# Fitting a nanobody to a GyrI-like domain

An exposed β-strand poses a particular chemical problem: its backbone offers hydrogen bonds in a fixed geometry, while its side chains mix greasy and charged groups that a partner has to accommodate. The target here, a GyrI-like small molecule binding domain-containing protein from an Actinomycetota bacterium, presented such a strand, flanked by loops and a helix.

Target: MVIPAGNYLEVTHEGPISNLAPSYGEAYGVVFPQSGADLRGGPHLELYDAMLNPNADDYKMGILIPVK

Starting nanobody: QVQLVESGGGSVQAGGSLRLSCAASGTVDLGHGAGWFRQAPGKEREGVAALDAGRGIKYYADSVKGRFTVSLDNAKNTVYLQMNSLKPEDTALYYCAASDSFRPLYKDPDGVDYWGQGTQVTVSA

The two are predicted to dock like this:
């Protein structure tokens, strides 16, 4: 597996990729603080389907925050 | 021979945006592993963003979360780095990187098979 080992908090982005900044605001500003988890070092990830159109209104992808 | 050619660097004020491009020639498909590294003066080269289109994974350094987006145009065999909300700390020489072996390109520059020559990004306060 090419994903670094460890736990992740996943937050789903729905909408075009151009609207990603609000989703990161929710992920790191609301969901992560409410989870009670601590950050783990390493990259954060996005899980996406390369066959989908990222500009579509119904586009979805995962934002993975590395946690302890 | 694979040749990676970066473009799109330049100078911008803090808060601004730039879009870097890296076009690949030769037989390497950037969808198998491509990414961006950067090196600031006096620092070691560090991974910024990478993608593995075959597995549907993008990797980002914590320092660029929510600000940078890596993407791939398969038809042009070109990888992009959209850089928004730029900070003076983002000032660096940015390198395109590619791998034939599907090694993760988010961390270890020694796993990179091909490097571009770099494009300078300068962010002034």
């Amino acid at each position: 597996m090419v994903i670094p080992a460890g736990n992740y908090l996943e937050v789903t982005h729905e909408g075009p990729i151009s609207n990603l900044a609000p989703s990161y605001g929710e992920a790191y500003g609301v969901v992560f603080p409410q989870s009670g988890a601590d950050l783990r070092g390493g990259p954060h990830l996005e899980l996406y389907d390369a066959m989908l159109n990222p500009n579509a209104d119904d586009y979805k992808m995962g934002i993975l925050i590395p946690v302890k | 021979q694979v040749q990676l050619v970066e473009s799109g660097g330049g100078s911008v004020q803090a808060g601004g945006s730039l879009r870097l491009s890296c076009a690949a020639s030769g037989t390497v498909d950037l969808g198998h592993g491509a990414g961006w590294f950067r090196q600031a003066p006096g620092k070691e080269r560090e991974g910024v963003a990478a993608l593995d289109a075959g597995r549907g994974i993008k990797y980002y350094a914590d320092s660029v979360k929510g600000r940078f987006t890596v993407s791939l145009d398969n038809a042009k065999n070109t990888v992009y780095l959209q850089m928004n909300s730029l900070k003076p700390e983002d000032t660096a020489l940015y390198y395109c990187a590619a791998s034939d072996s599907f090694r993760p390109l988010y961390k270890d520059p020694d796993g990179v098979d091909y490097w571009g020559q770099g494009t300078q990004v300068t962010v002034s306060a």

Every structure and binding outcome below came from computation, not experiment. Residues are numbered sequentially along each chain, without an antibody scheme, and all mutations belong to the binder.

At the start, the nanobody's CDR2 and adjoining framework ran alongside the target's strand, with CDR3 reaching nearby prolines. A script made each variant from the incumbent, the best design so far.

## 1. A53L + G56L + Y59Q

In CDR2, Ala53 grazed the target's Tyr48 and Ala50, Gly56 made a backbone hydrogen bond with that tyrosine, and Tyr59 rested on the target's Val2 and Leu45. In a word, the prediction was: worse. No reliable pose emerged. Leucine may have crowded the strand pairing, or glutamine may have covered the greasy patch poorly.

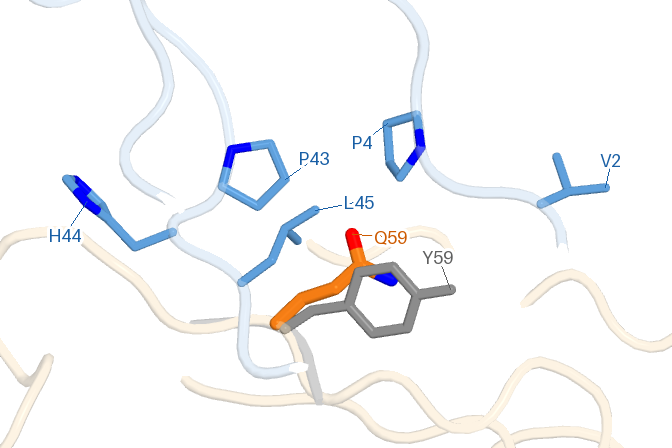
Y59Q near the target's Val2, Pro43 and Leu45, with the old side chain gray, the new one orange and target residues blue. Only one of the repeated predictions is pictured each time, with dashes for its possible hydrogen bonds; the text goes by what most predictions agree on, which may be fewer bonds.

## 2. D52W + I57N + K58H

Asp52 hardly reached the target, whereas Ile57 lay against its Ile3 and Leu47. Lys58 paired backbones with the target's Glu46 and leaned on its Tyr48. Upon mutation, the complex was predicted to form far less readily. The binder could not be placed with confidence; polar asparagine in an oily spot was one plausible cause.

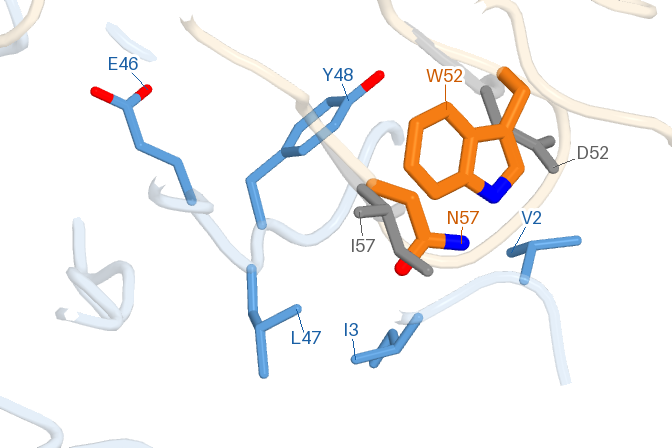
I57N and D52W, overlaid on the earlier pose, near the target's Ile3 and Leu47.

## 3. F102I + Y106F

In CDR3, Phe102 had no lasting contact, while Tyr106 lay on the target's Pro4 and Pro43. With both mutations in place, the modelled binder appeared to outbind the incumbent, and replaced it.

Ile102 stayed clear and Phe106 kept only Pro43, but the binder's Tyr59 picked up the target's Pro4, and its Lys65 reached the target's Tyr24. Shedding a hydroxyl may have suited the nonpolar prolines, though neither mutation was tested alone.

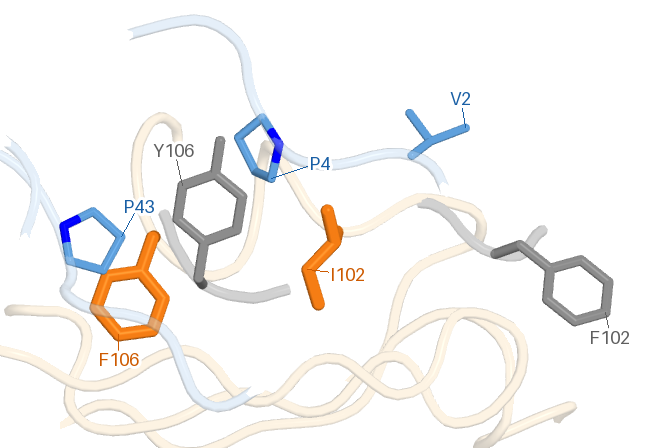
Y106F and F102I with the target's Val2, Pro4 and Pro43.

## 4. L51M + Y59L + F106V

Leu51 brushed the target's Tyr48. Binder residue Tyr59 covered the target's Pro4, Pro43 and Leu45, sharing Pro43 with Phe106. For this variant, expected binding was much weaker than the incumbent's. There was no dependable pose, perhaps because smaller aliphatic side chains could not cover the patch as the rings had.

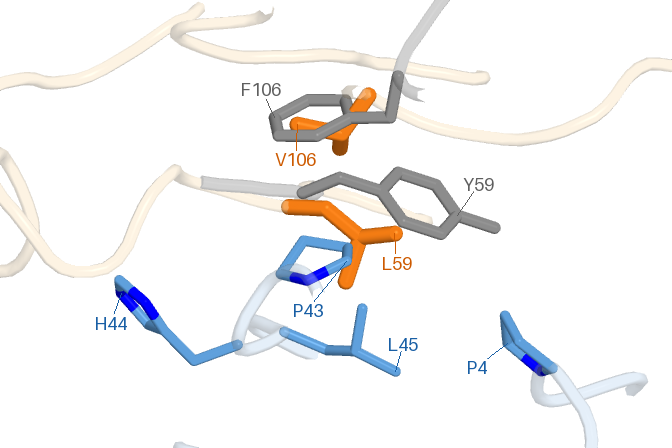
Y59L and F106V, overlaid on the earlier pose, near the target's Pro4, Pro43 and Leu45.

## 5. D52F + F106H

Asp52 skimmed the target's Tyr48, and Phe106 sat on its Pro43. The pair left the nanobody a much weaker predicted binder, without a credible pose. Both aromatic replacements at 52 had now accompanied large losses, hinting at limited room, although other mutations came along each time.

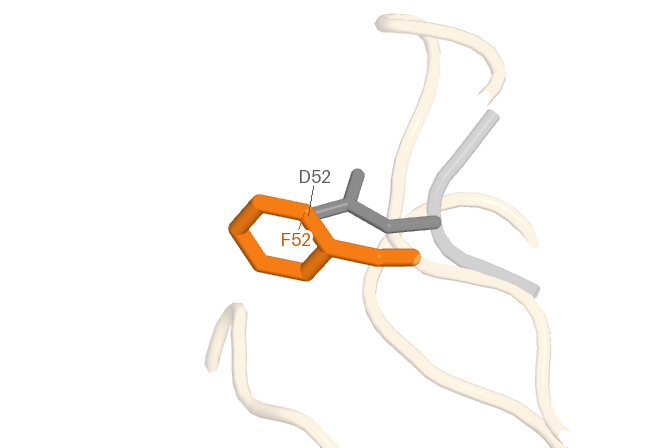
D52F overlaid on the earlier pose, with no target residue close enough to draw.

## 6. I57V + K58R + R103T

Ile57 touched the target's Leu45 and Leu47, Lys58 held the backbone of its Glu46 and the side of its Tyr48, and Arg103 in CDR3 had no stable partner. The predicted verdict: far better. This became the incumbent.

Arg58 kept lysine's contacts and added a salt bridge to the target's Glu46. Val57 settled against the target's Val2 and Leu47, and Thr103 just reached its Met1. Elsewhere, Leu51 met the target's Tyr48, and Phe106 gained its Pro4 as the binder's Tyr59 gave it up. Arginine's long reach and broad charged tip offered the likeliest explanation, though the credit could not be divided.

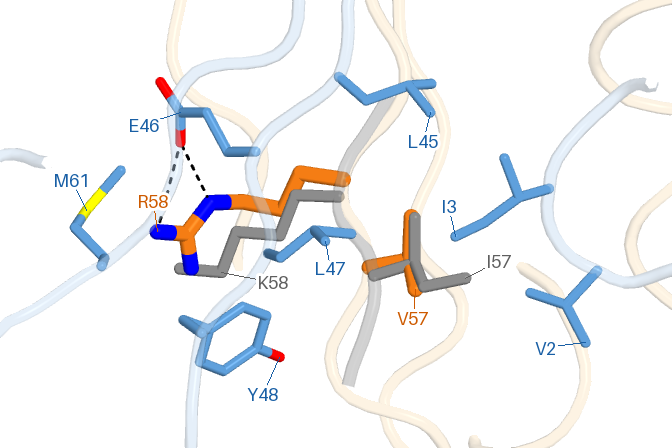
I57V and K58R with the target's Val2, Glu46, Leu47 and Tyr48.

## 7. D52N + R55E + D113K

Asp52 lay at the fringe of the target's Val2, Arg55 pressed against it, and Asp113 in CDR3 made no persistent contact. Upon these changes, the complex was predicted to form more readily, and all three were carried forward.

Glu55 still leaned on that valine, Asn52 grazed the target's Val2 and Tyr48, Lys113 stayed away, and Leu51 lost its packing. These contacts did not explain the gain.

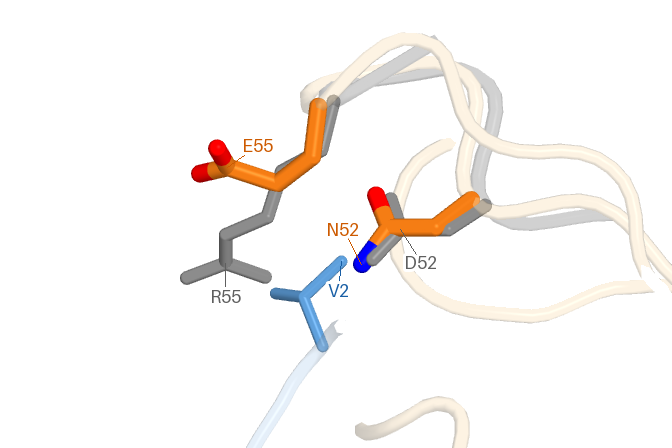
R55E and D52N beside the target's Val2.

## 8. E55Y + R58K

Glu55 rested on the target's Val2, while Arg58 bridged to its Glu46. With tyrosine and lysine in place, the modelled binder appeared to fall far short of the incumbent. No pose was convincing. Losing arginine probably hurt, but earlier designs had docked with lysine, so Tyr55 may have contributed.

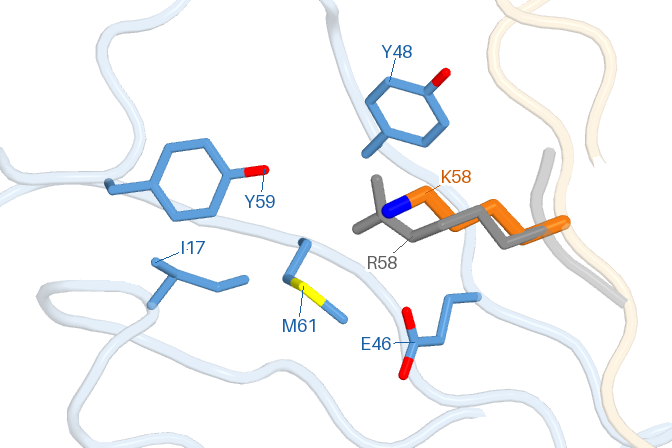
R58K, overlaid on the earlier pose, near the target's Glu46 and Tyr48.

## 9. R58F + Y59L + F106T

Next to Arg58 and its salt bridge, the binder's Tyr59 now hydrogen-bonded to the backbone of the target's Val2 and contacted its Val2, Pro43 and Leu45. Phe106 spanned the target's Pro4 and Pro43. Here, expected binding was far weaker than the incumbent's. The pose was uncertain, plausibly because a positive charge, a hydroxyl and aromatic cover over the prolines went together.

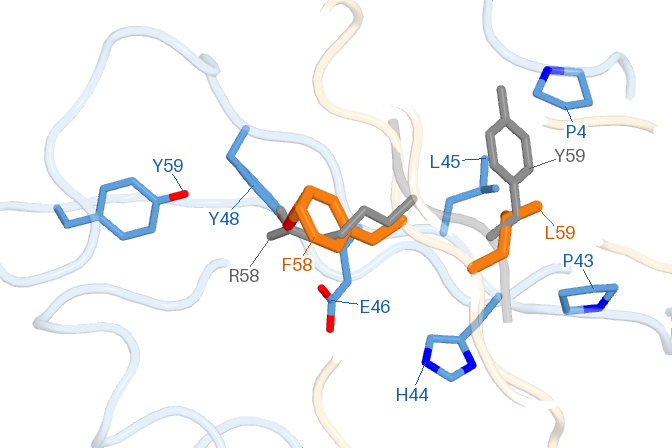
R58F and Y59L near the target's Pro43, Leu45 and Glu46.

## 10. Y59F + F106W

The binder's Tyr59 supplied the hydrogen bond to the target's Val2, and Phe106 covered the neighboring prolines. These mutations left it a weaker predicted binder.

Phe59 lay on the target's Pro4, Pro43 and Leu45 but lacked the hydrogen bond, and Trp106 held only Pro43. The binder's Ile102 gained the target's Val2, while Asp62 stopped packing against the target's His44. The missing hydroxyl was a reasonable suspect, as was tryptophan's bulk.

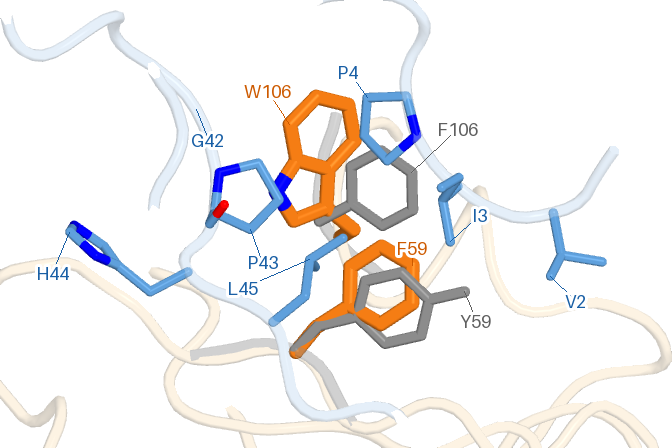
Y59F and F106W with the target's Val2, Pro4, Pro43 and Leu45.

## 11. I102F + F106R

Ile102 only brushed the target's Met1 and Val2, whereas Phe106 sat against its Pro4 and Pro43. In a word, the prediction was: neutral, so the incumbent stayed. Neither new side chain held a steady contact. Proline packing from 106 therefore looked dispensable, suggesting that earlier losses involving this position owed much to the accompanying mutations.

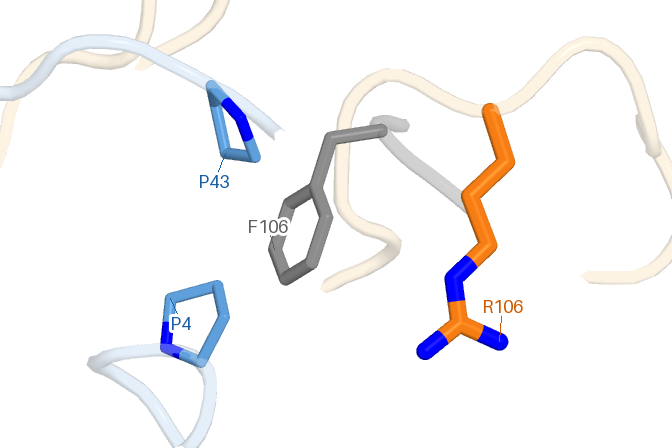
F106R near the target's Pro4 and Pro43.

## 12. G56L + R58S + Y59D

Gly56 and Arg58 paired with the backbone of the target's Tyr48 and Glu46, and the binder's Tyr59 anchored the target's Val2. Upon mutation, the complex was predicted to form much less readily. No trustworthy pose remained. Serine could not supply a salt bridge, and aspartate probably suited the hydrophobic patch badly.

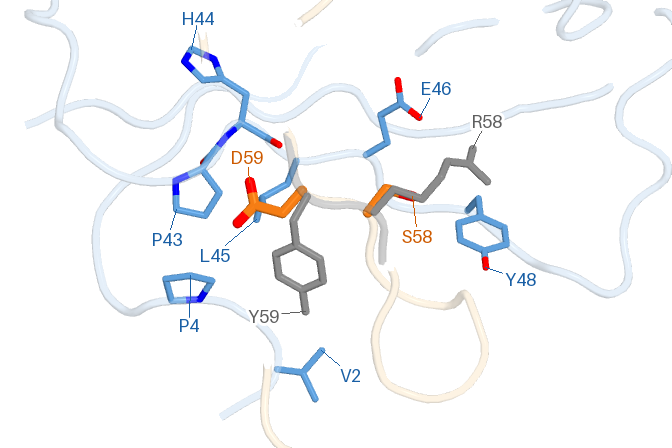
Y59D and R58S, overlaid on the earlier pose, near the target's Val2, Leu45 and Glu46.

## 13. G56F + I102V

Gly56 was hydrogen-bonded to the backbone of the target's Tyr48, while Ile102 was peripheral. With these mutations in place, the modelled binder appeared to trail the incumbent badly, and lacked a settled pose. Since 102 had tolerated phenylalanine, suspicion fell on 56, where glycine may permit a close approach or backbone shape that bulky residues cannot.

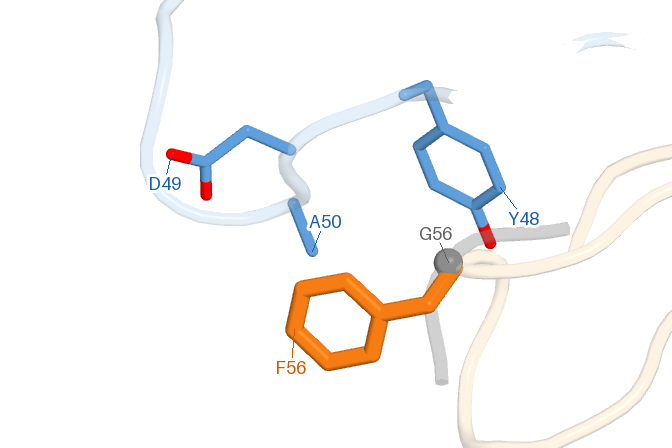
G56F, overlaid on the earlier pose, near the target's Tyr48, Asp49 and Ala50.

## 14. R58K + I102F + F106Y

Arg58 bridged to the target's Glu46, Ile102 skimmed its N-terminus, and Phe106 covered its Pro4 and Pro43. For this triple reversion, expected binding was much weaker than the incumbent's.

The pose shifted. Lys58 retained the backbone bond and packing but no salt bridge, Phe102 met the target's Val2, and Tyr106 kept both prolines. The binder's Tyr59 lost the target's Val2, and Asp62 lost its hydrogen bond to the target's His44. Arginine may thus have steadied the wider interface in a way that charge alone could not.

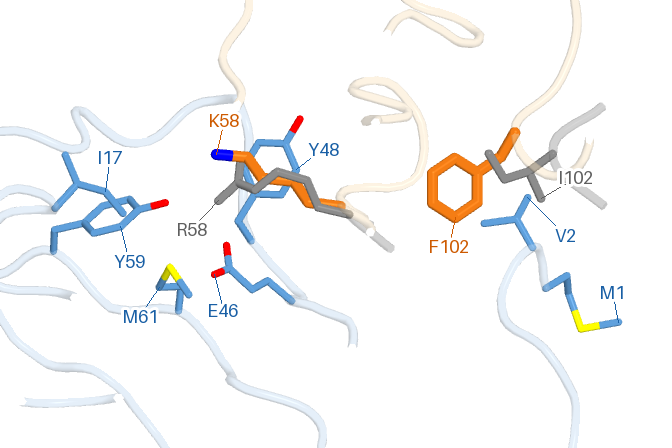
R58K and I102F with the target's Val2, Glu46 and Tyr48.

## 15. L51Y + R58L + I102L

Leu51 and Ile102 made only glancing contacts, while Arg58 engaged the target's Glu46 and Tyr48. The changes left the nanobody a far weaker predicted binder, with no clear pose. Leucine could not pair with glutamate's charge, though tyrosine might also have crowded position 51.

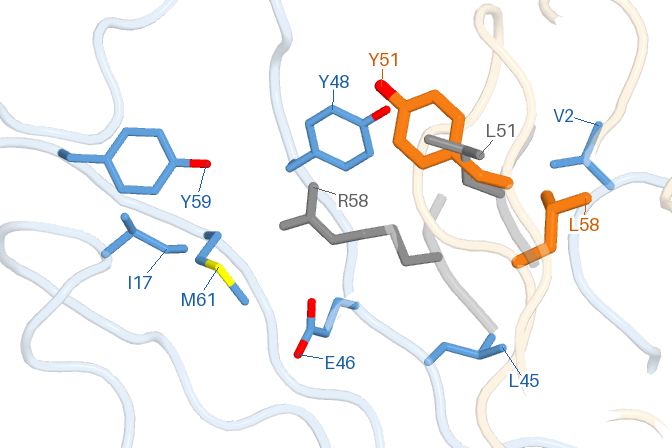
R58L and L51Y, overlaid on the earlier pose, near the target's Glu46 and Tyr48.

## 16. Y59P + I102W

The binder's Tyr59 linked the target's Val2, Pro43 and Leu45, with Ile102 at the margin. The predicted verdict: far worse.

Pro59 kept only Pro43, and Trp102 scarcely reached Val2. The binder's Tyr60 gained packing on the target's His44 and a hydrogen bond to its Glu46, but Asp62 and Lys65 let go of that histidine. Proline probably cost both tyrosine's reach and a favorable strand geometry.

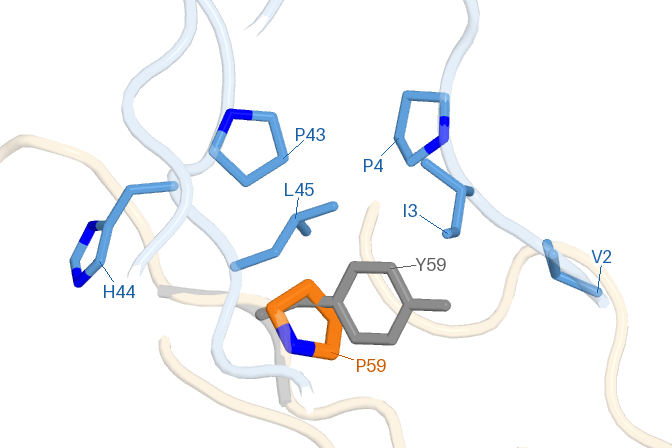
Y59P with the target's Val2, Pro43 and Leu45.

## What this target wants

The best design was variant 7, which also carried the mutations of variants 3 and 6. It had a confidently modelled interface and was predicted to bind far better than the start.

Final nanobody: QVQLVESGGGSVQAGGSLRLSCAASGTVDLGHGAGWFRQAPGKEREGVAALNAGEGVRYYADSVKGRFTVSLDNAKNTVYLQMNSLKPEDTALYYCAASDSITPLFKDPDGVKYWGQGTQVTVSA

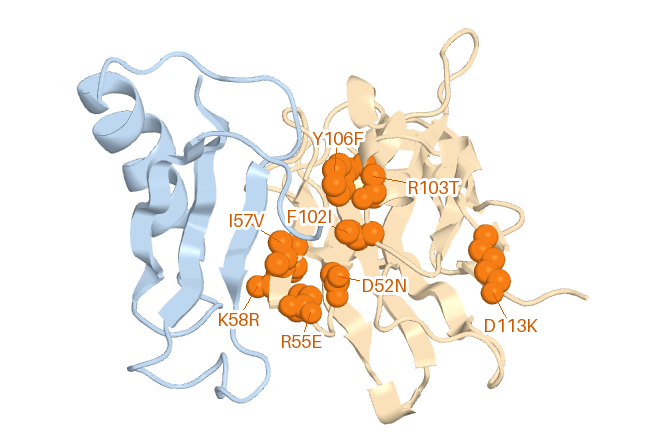
The final complex, with the target pale blue, the binder pale orange and side chains that differ from the start as orange spheres.

The predictions favored intact backbone pairing from binder positions 56, 58 and 60 to the target's Tyr48, Glu46 and His44. Along that strand, they favored glycine at 56, a compact hydrophobe such as valine at 57, arginine at 58 for the target's Glu46, and tyrosine at 59 to cover the greasy patch and hydrogen-bond to the target's Val2. Framework residues Asp62 and Lys65, never varied, supported the interface around the target's His44 and Tyr28, while CDR3 positions 102 and 106 looked more forgiving.

The changes to avoid, as far as these combined mutations could show, were bulk at 56, aromatics at 52, and replacing Arg58 or Tyr59, even with a close chemical relative.